# Side-chain changes at a nanobody interface with a DUF1659 protein

The target was a DUF1659 domain-containing protein from Peptostreptococcaceae, possibly a single domain of it: MAILSVKNLSSIKLKLNYGVDLNGKAVVKSKTFPNVKADATDDSIFEVANALVKLQEHSLVDVIRVDNTSLSA

The starting binder was a nanobody (VHH) of 121 residues: QVQLVESGGGLVQAGGSLRLSCAASGRDFTLKSMGWFRQAPGKEREFVAVVVVSTGITDYAHSVKGRFTISRDNAKNTVYLQMNSLKPEDTAVYYCAVLVYRRYYGDQNYWGQGTQVTVSS

Predicted structure:
């Protein structure tokens, strides 16, 4: 019996540095971008992250790829 | 090297709509993302919207989400900003901006001269 594996759409989660608050604490905000092709390479995802961020004047703290795979019998 | 021409600004009543466009021209560059920024009198320039060229992924400032839509023509180096449900606080000079890759120079940002949008109450 073979297990069927179906790769669903992926997403990209970015953590961005928005500077510091009034108490000197770093302000890190997360943004999630859905509907990324499951076969997208890690290199292309990182390139997309940079393309989003470099115009917005916020520094990139982290780039996270979130994959979704359904398994069934 | 990369030149940006904005158009579509003007005077509009509150609740109205405008569509801005920006054409990128030049040679020896690869577009990576295109976006819009705005600057109201006496305020700092702020981010409005961006679209990634290779994927079509978009992002928006919270203040415009749901009212503005960024898009681009897949066959052209042209980006659009559809602005709906306009408010007086949207009054600003709107600037087109692009992130490009240029061989030997790397990633570079280019900015347009801006187009005035005025929303009357």
């Amino acid at each position: 019996m073979a297990i069927l594996s179906v790769k669903n759409l992926s997403s990209i989660k970015l953590k961005l540095n928005y500077g510091v608050d009034l108490n000197g604490k770093a302000v890190v905000k997360s943004k999630t971008f859905p509907n990324v092709k499951a076969d997208a390479t890690d290199d292309s995802i990182f390139e997309v992250a940079n393309a989003l961020v470099k115009l917005q004047e916020h520094s990139l703290v982290d780039v996270i790829r979130v994959d979704n795979t359904s398994l069934s019998a | 090297q990369v030149q940006l021409v904005e158009s579509g600004g003007g005077l509009v009543q509150a609740g109205g709509s405008l569509r801005l466009s920006c054409a990128a021209s030049g040679r020896d560059f690869t577009l990576k993302s295109m976006g819009w920024f705005r600057q109201a009198p006496g305020k700092e320039r702020e981010f409005v919207a961006v679209v990634v060229v290779s994927t079509g992924i978009t992002d928006y400032a919270h203040s415009v989400k749901g009212r503005f839509t960024i898009s681009r023509d897949n066959a052209k180096n042209t980006v659009y900003l559809q602005m709906n449900s306009l408010k007086p606080e949207d009054t600003a000079v709107y600037y087109c901006a692009v992130l490009v890759y240029r061989r030997y120079y790397g990633d570079q940002n280019y900015w347009g001269q801006g187009t005035q949008v005025t929303v009357s109450s």

The site combined helical target residues, including V48, A51, L52 and K54, with K31 and F33 on a strand and L55 and Q56 in a loop. At the start, the binder's CDR1 formed a salt bridge from K32 to target E47 and a hydrogen bond from S33 to the backbone of target A51. In CDR2, V52 and I57 lay against nonpolar target side chains, while D59 paired with target K31. Framework residues F37 and F47 met the target loop, and L99 and D107 of CDR3 met target K54.

All structures and binding outcomes described here were computed, and none was measured. Each round mutated the best design so far, called the reference, and was compared with it. Numbering runs sequentially along each chain and follows no antibody scheme. Mutations always refer to the binder, and target residues are identified as such.

## CDR2 and CDR3 along the target's helical surface

Round 1 combined T55M in CDR2 with L99F in CDR3, and predicted affinity rose. T55 had only grazed target V48, whereas the longer methionine lay against target V36, S44, I45 and V48. F99 kept the leucine's contacts with target K54 and L55 and added target A51, while the binder's D107 lost its salt bridge to target K54. Broader nonpolar contact probably outweighed that loss, although this round could not divide the credit between the mutations. Both entered the reference.

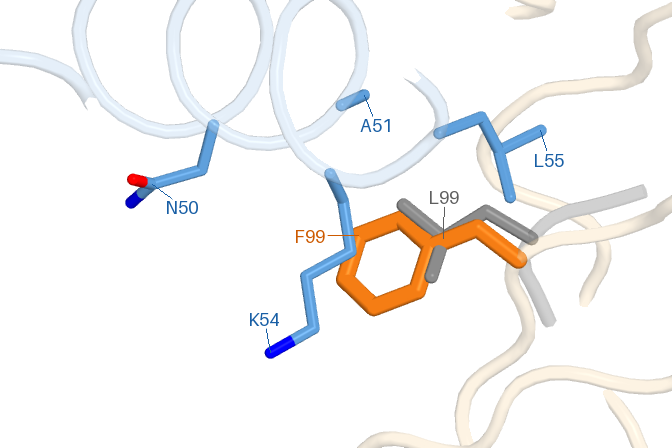
L99F is shown with the old side chain in gray, the new one in orange, and target N50, A51, K54 and L55 in blue. These views use one predicted model apiece and draw its polar contacts as dashes; the discussion ignores those that don't recur across predictions.

In round 2, V52I in CDR2 was predicted to weaken binding sharply. Isoleucine touched the same target residues as valine, namely V48, A51 and L52, and the binder's V50 gained contact with target L55. These contacts did not explain the decline. One possibility is that valine already filled the space against the helix, leaving little room for another carbon. V52 was retained.

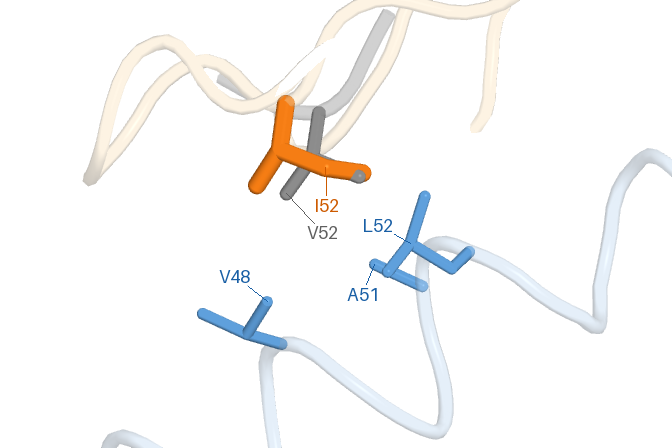
V52I is shown beside target V48, A51 and L52.

Round 3 paired M55S with F99T and came out behind in the prediction. Serine barely reached target V48 and gave up the methionine's other partners, while threonine kept target K54 but lost target A51 and L55. Both side chains were smaller and more polar than those they replaced, so either could have left nonpolar surface uncovered. Neither was kept.

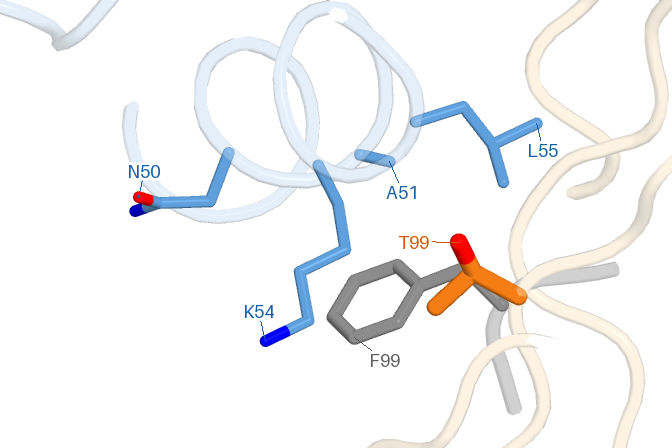
F99T is shown with target N50, A51, K54 and L55.

Predicted affinity also fell in round 4, with M55L alone. Leucine touched target A40 and V48 but not target V36, S44 or I45. Elsewhere, the binder's V50 gained contact with target L55, and D59 no longer packed against target K31. Since leucine is similar to methionine in size and hydrophobicity, the result suggested that the reach and flexibility of an unbranched chain mattered here. The reference kept M55.

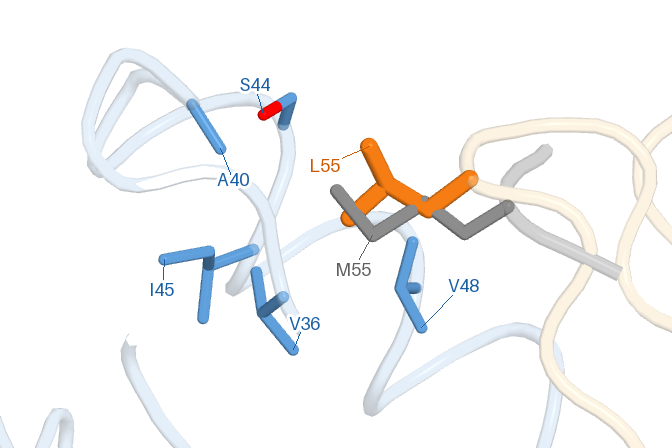
M55L is shown among target V36, A40, S44, I45 and V48.

## CDR1 at the helix backbone

Round 5 introduced S33F, which was predicted to be severely damaging. The serine had sat against target A51 and hydrogen-bonded to its backbone. The variant could not be placed on the target with confidence, so its contacts were unknown. Phenylalanine has no hydroxyl to make that bond, and its ring was probably too bulky for so close an approach to the helix. S33 stayed.

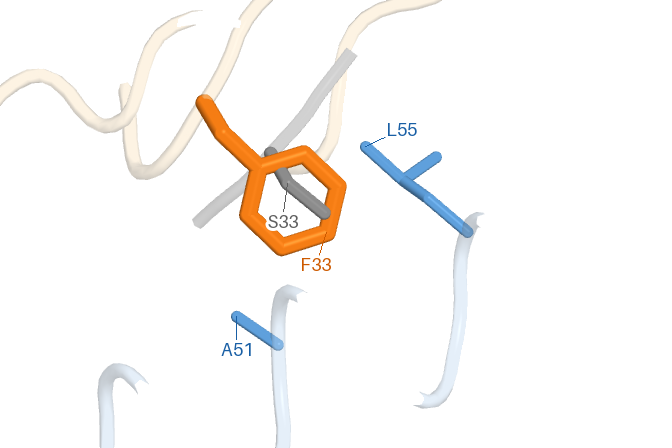
S33F is shown with target A51 and L55.

## CDR3 at the edge of the interface

In round 6, Q108T was predicted to strengthen binding. Neither glutamine nor threonine made a persistent contact with the target, although the binder's V50 came to rest against target L55. The shorter, β-branched residue may have altered how CDR3 sat, but the contacts offered no direct explanation. T108 was carried forward.

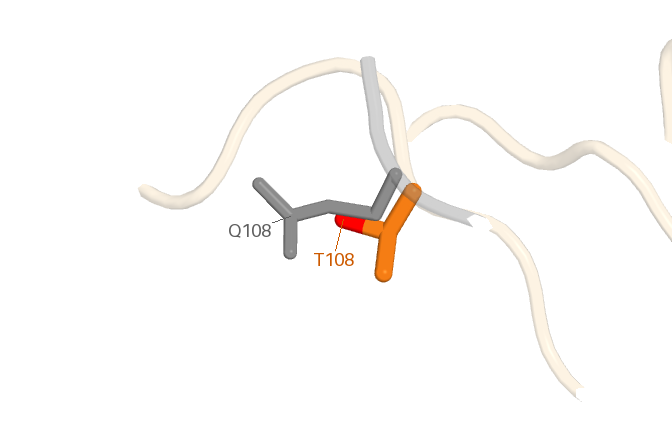
Q108T is shown with no target residue near enough to be drawn.

Round 7 added Y105L and N109T, and the pair came out ahead in the prediction. Position 105 had no stable target contact as either tyrosine or leucine, and position 109 only brushed target K54 and L55 before and after. The contacts therefore did not account for the gain, and neither mutation could be credited separately. Both joined the reference.

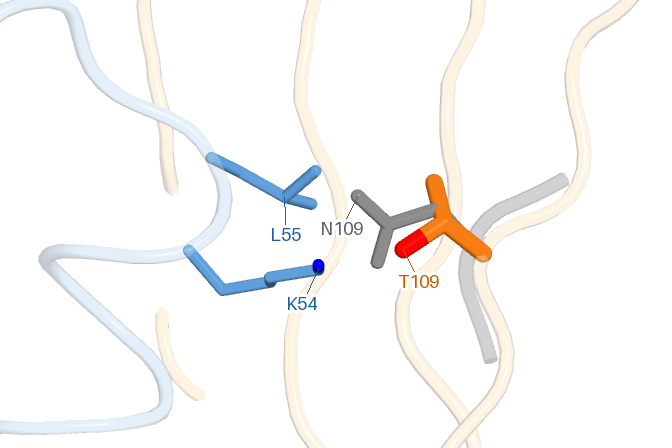
N109T is shown near target K54 and L55.

## Nonpolar and charged positions across the CDRs

Round 8 combined M55V with F99D, and predicted affinity fell steeply. Valine retained only target V48 from the methionine's patch. Aspartate stayed against target K54 and L55 and formed a salt bridge with the lysine, but lost target A51. The binder also gained a backbone hydrogen bond between F47 and target E57, along with contacts from V50 to target Q56 and from I57 to target L52. These additions evidently did not offset the lost packing or the possible cost of placing a charge beside nonpolar residues. Both mutations were discarded.

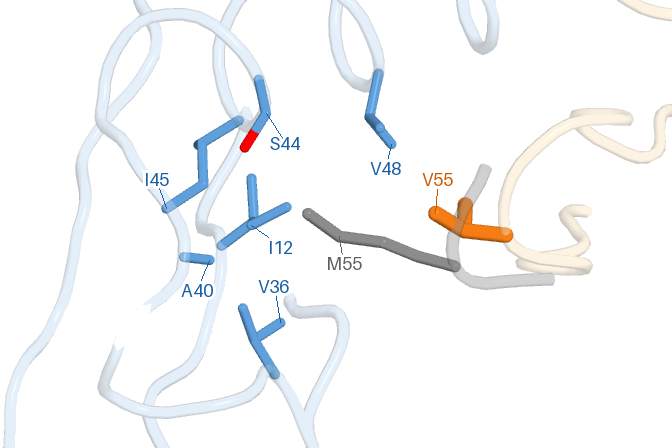
M55V is shown with target I12, V36, A40, S44, I45 and V48.

D59Q, the CDR2 mutation of round 9, was predicted to diminish binding. Aspartate had packed against target K31 and F33 and formed a salt bridge with the lysine. Neutral glutamine still touched target K31 but lost both the ion pair and the contact with target F33. This suggested that a short acidic side chain suited the target's strand, and D59 remained.

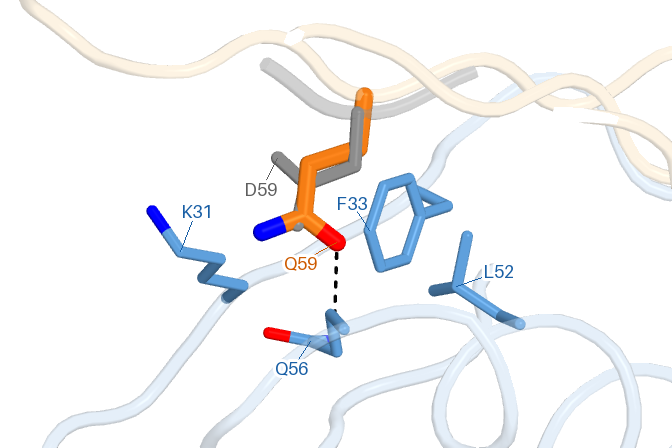
D59Q is shown with target K31, F33, L52 and Q56.

In round 10, D28G in CDR1 was predicted to be tolerated, with essentially no change in binding. Neither residue held a lasting contact with the target, and the only addition was a hydrogen bond from the binder's D59 to target Q56. Unlike D59, this aspartate had no partner on the target, which may explain why its charge was dispensable. The reference was left unchanged.

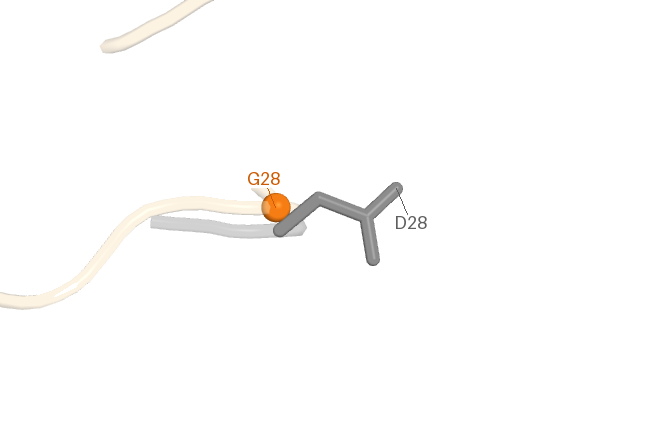
D28G is shown without target residues, as none lies close enough to be drawn.

Round 11 restored the starting leucine with F99L, a change predicted to weaken binding greatly. Leucine touched target A51, K54 and L55, just as phenylalanine had. Around it, however, the binder's F47 lost target L55 and E57, and V50 lost target L55. A new contact from I57 to target L52 and a hydrogen bond from D59 to target Q56 did not compensate. This single mutation isolated the value of F99, whose broad ring may have helped seat the target loop against neighboring binder residues. F99 was retained.

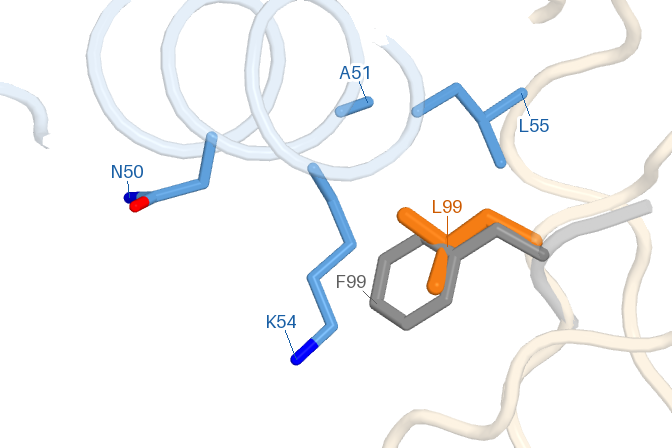
F99L is shown beside target N50, A51, K54 and L55.

Round 12 brought together I57L and F99P and finished far behind in the prediction. The binder's L57 kept target F33 and added target V48 and L52, while proline kept target K54 and L55 but lost target A51. The binder's K32 gained packing and a salt bridge with target E47, and D59 hydrogen-bonded to target Q56. Against this, S33 lost its hydrogen bond to target A51, F47 lost target E57, and V50 lost target L55. Proline is small and constrains the backbone, making it a plausible cause, but the effect of I57L could not be separated. Neither was adopted.

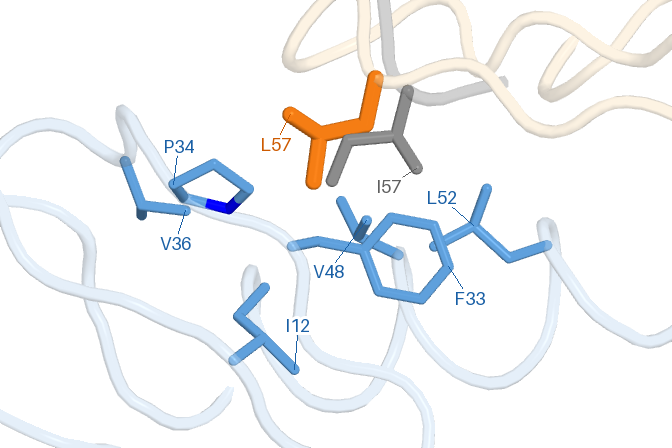
I57L is shown with target I12, F33, P34, V36, V48 and L52.

In round 13, the CDR2 pair M55V and I57R was predicted to be highly damaging. M55 had covered the patch around target V36 and I45, and I57 had rested on target F33, but the variant yielded no reliable binding arrangement to compare. Shortening one side chain and placing a long, positively charged one beside a largely nonpolar surface could each have contributed. The reference stood.

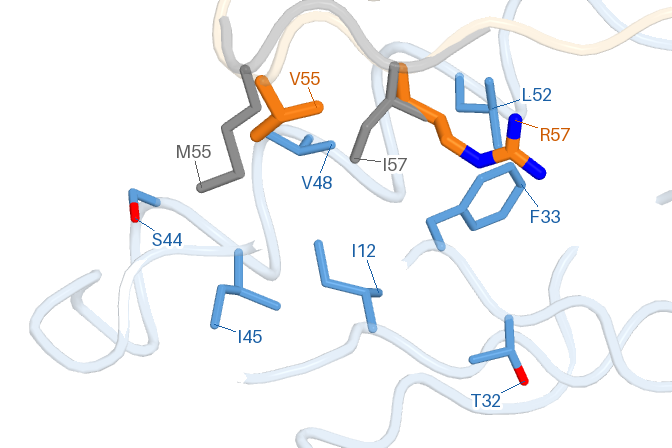
M55V and I57R are shown with the variant laid onto the earlier design's pose, near target I12, T32, F33, S44, I45, V48 and L52.

Round 14 tested M55Q alone, and predicted affinity dropped sharply. Glutamine contacted only target V48, losing target V36, S44 and I45. It is unbranched near the backbone and close to methionine in length, but ends in a polar amide. Read alongside M55L, this suggested that the patch needed both reach and nonpolar character. M55 was kept.

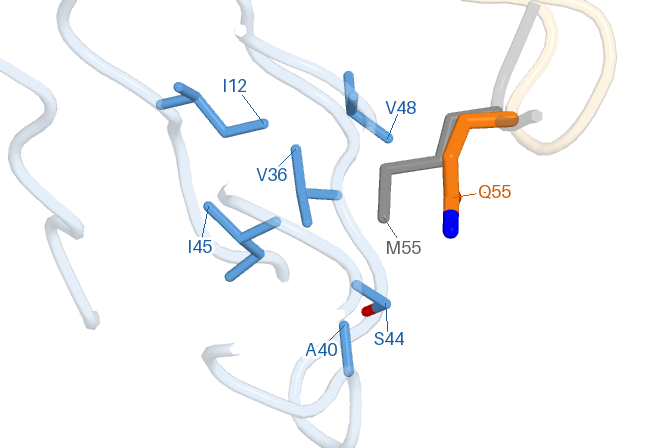
M55Q is shown among target I12, V36, A40, S44, I45 and V48.

## Position 99 and other residues facing the helix

Round 15 combined S54Q in CDR2 with F99M and was predicted to weaken binding. Glutamine packed against target V48, which serine had only skimmed, and methionine preserved the contacts with target A51, K54 and L55. The binder's I57 also gained target L52, and D59 hydrogen-bonded to target Q56. The contacts did not explain the decline. A flexible chain may have substituted poorly for the flat ring, though S54Q could also have been responsible. Both were set aside.

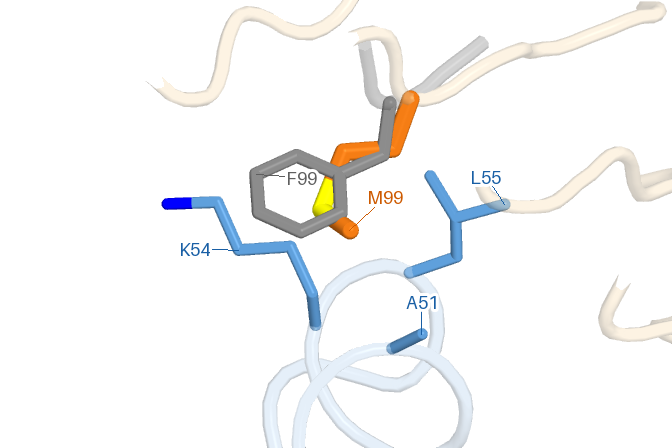
F99M is shown with target A51, K54 and L55.

F99I, in round 16, was predicted to diminish binding substantially. Isoleucine held target K54 and L55 but not target A51. The binder's S33 lost both its packing and its hydrogen bond with target A51, and F47 lost target L55. A salt bridge from K32 to target E47 and a hydrogen bond from D59 to target Q56 appeared without making up the difference. As with leucine, a smaller aliphatic residue seemed to loosen the surrounding interface, and F99 stayed.

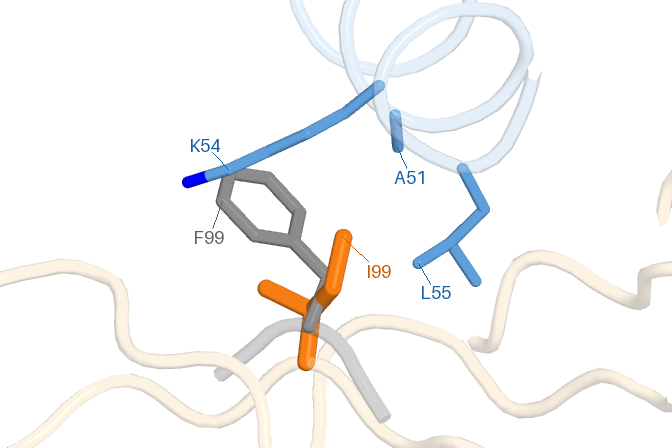
F99I is shown against target A51, K54 and L55.

Round 17 paired S33F with F99Y, and predicted affinity fell far below that of the reference. The binder's S33 and F99 had both contacted target A51, but the variant's placement was too uncertain to assign new contacts. Because S33F alone had produced the same kind of result, this round said little about tyrosine at position 99. Neither mutation was carried forward.

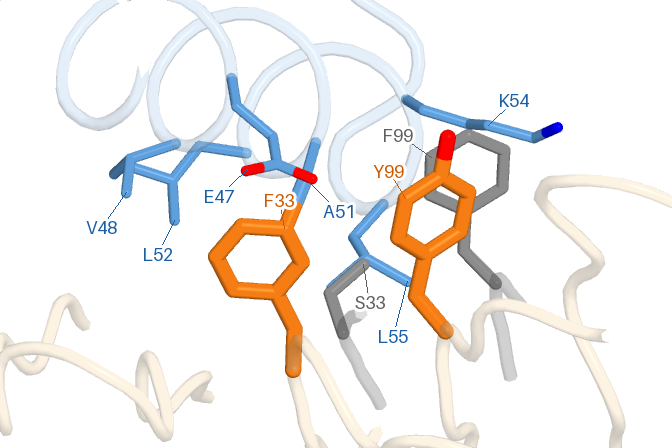
F99Y and S33F are shown with target E47, V48, A51, L52, K54 and L55.

## The complex and the target's preferences

The best design overall was the reference established in round 7, carrying T55M, L99F, Y105L, Q108T and N109T. It was predicted to bind far better than the starting nanobody, and its interface was modelled with moderate confidence.

Its sequence was: QVQLVESGGGLVQAGGSLRLSCAASGRDFTLKSMGWFRQAPGKEREFVAVVVVSMGITDYAHSVKGRFTISRDNAKNTVYLQMNSLKPEDTAVYYCAVFVYRRYLGDTTYWGQGTQVTVSS

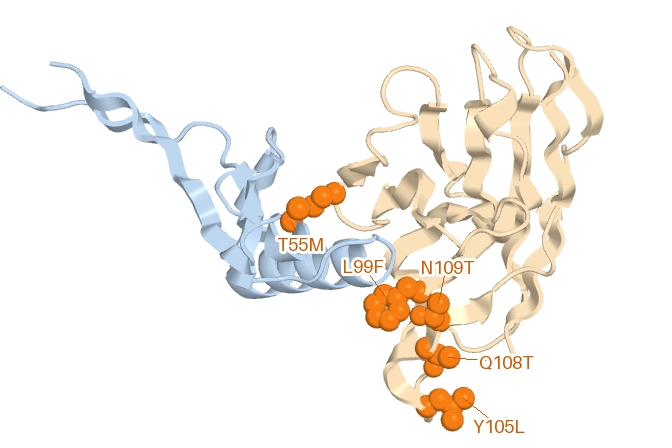
The whole final complex is shown with the target in pale blue, the binder in pale orange, and side chains that differ from the start as orange spheres.

The predictions favored a largely nonpolar interface with closely matched side-chain shapes. Binder position 55 was best served by long, flexible methionine, reaching target V36, S44, I45 and V48. Position 99 was best served by phenylalanine against target A51, K54 and L55. Between them, valine was preferred to isoleucine at position 52, and serine at position 33 supplied a hydrogen bond to the backbone of target A51. An acidic residue at position 59 suited target K31. The binder's F37, F47 and V50 enclosed target L55, and I57 covered target F33, although none of these was mutated on its own. The CDR3 changes at 105, 108 and 109 were favored without a clear explanation in the contacts.

The predictions argued against a bulky ring at binder position 33, extra bulk at 52, branched or polar replacements at 55, removal of the charge at 59, and smaller aliphatic residues at 99. New salt bridges and hydrogen bonds did not rescue variants that gave up packing at 55 or 99, so the modelled preference was to preserve that packing first.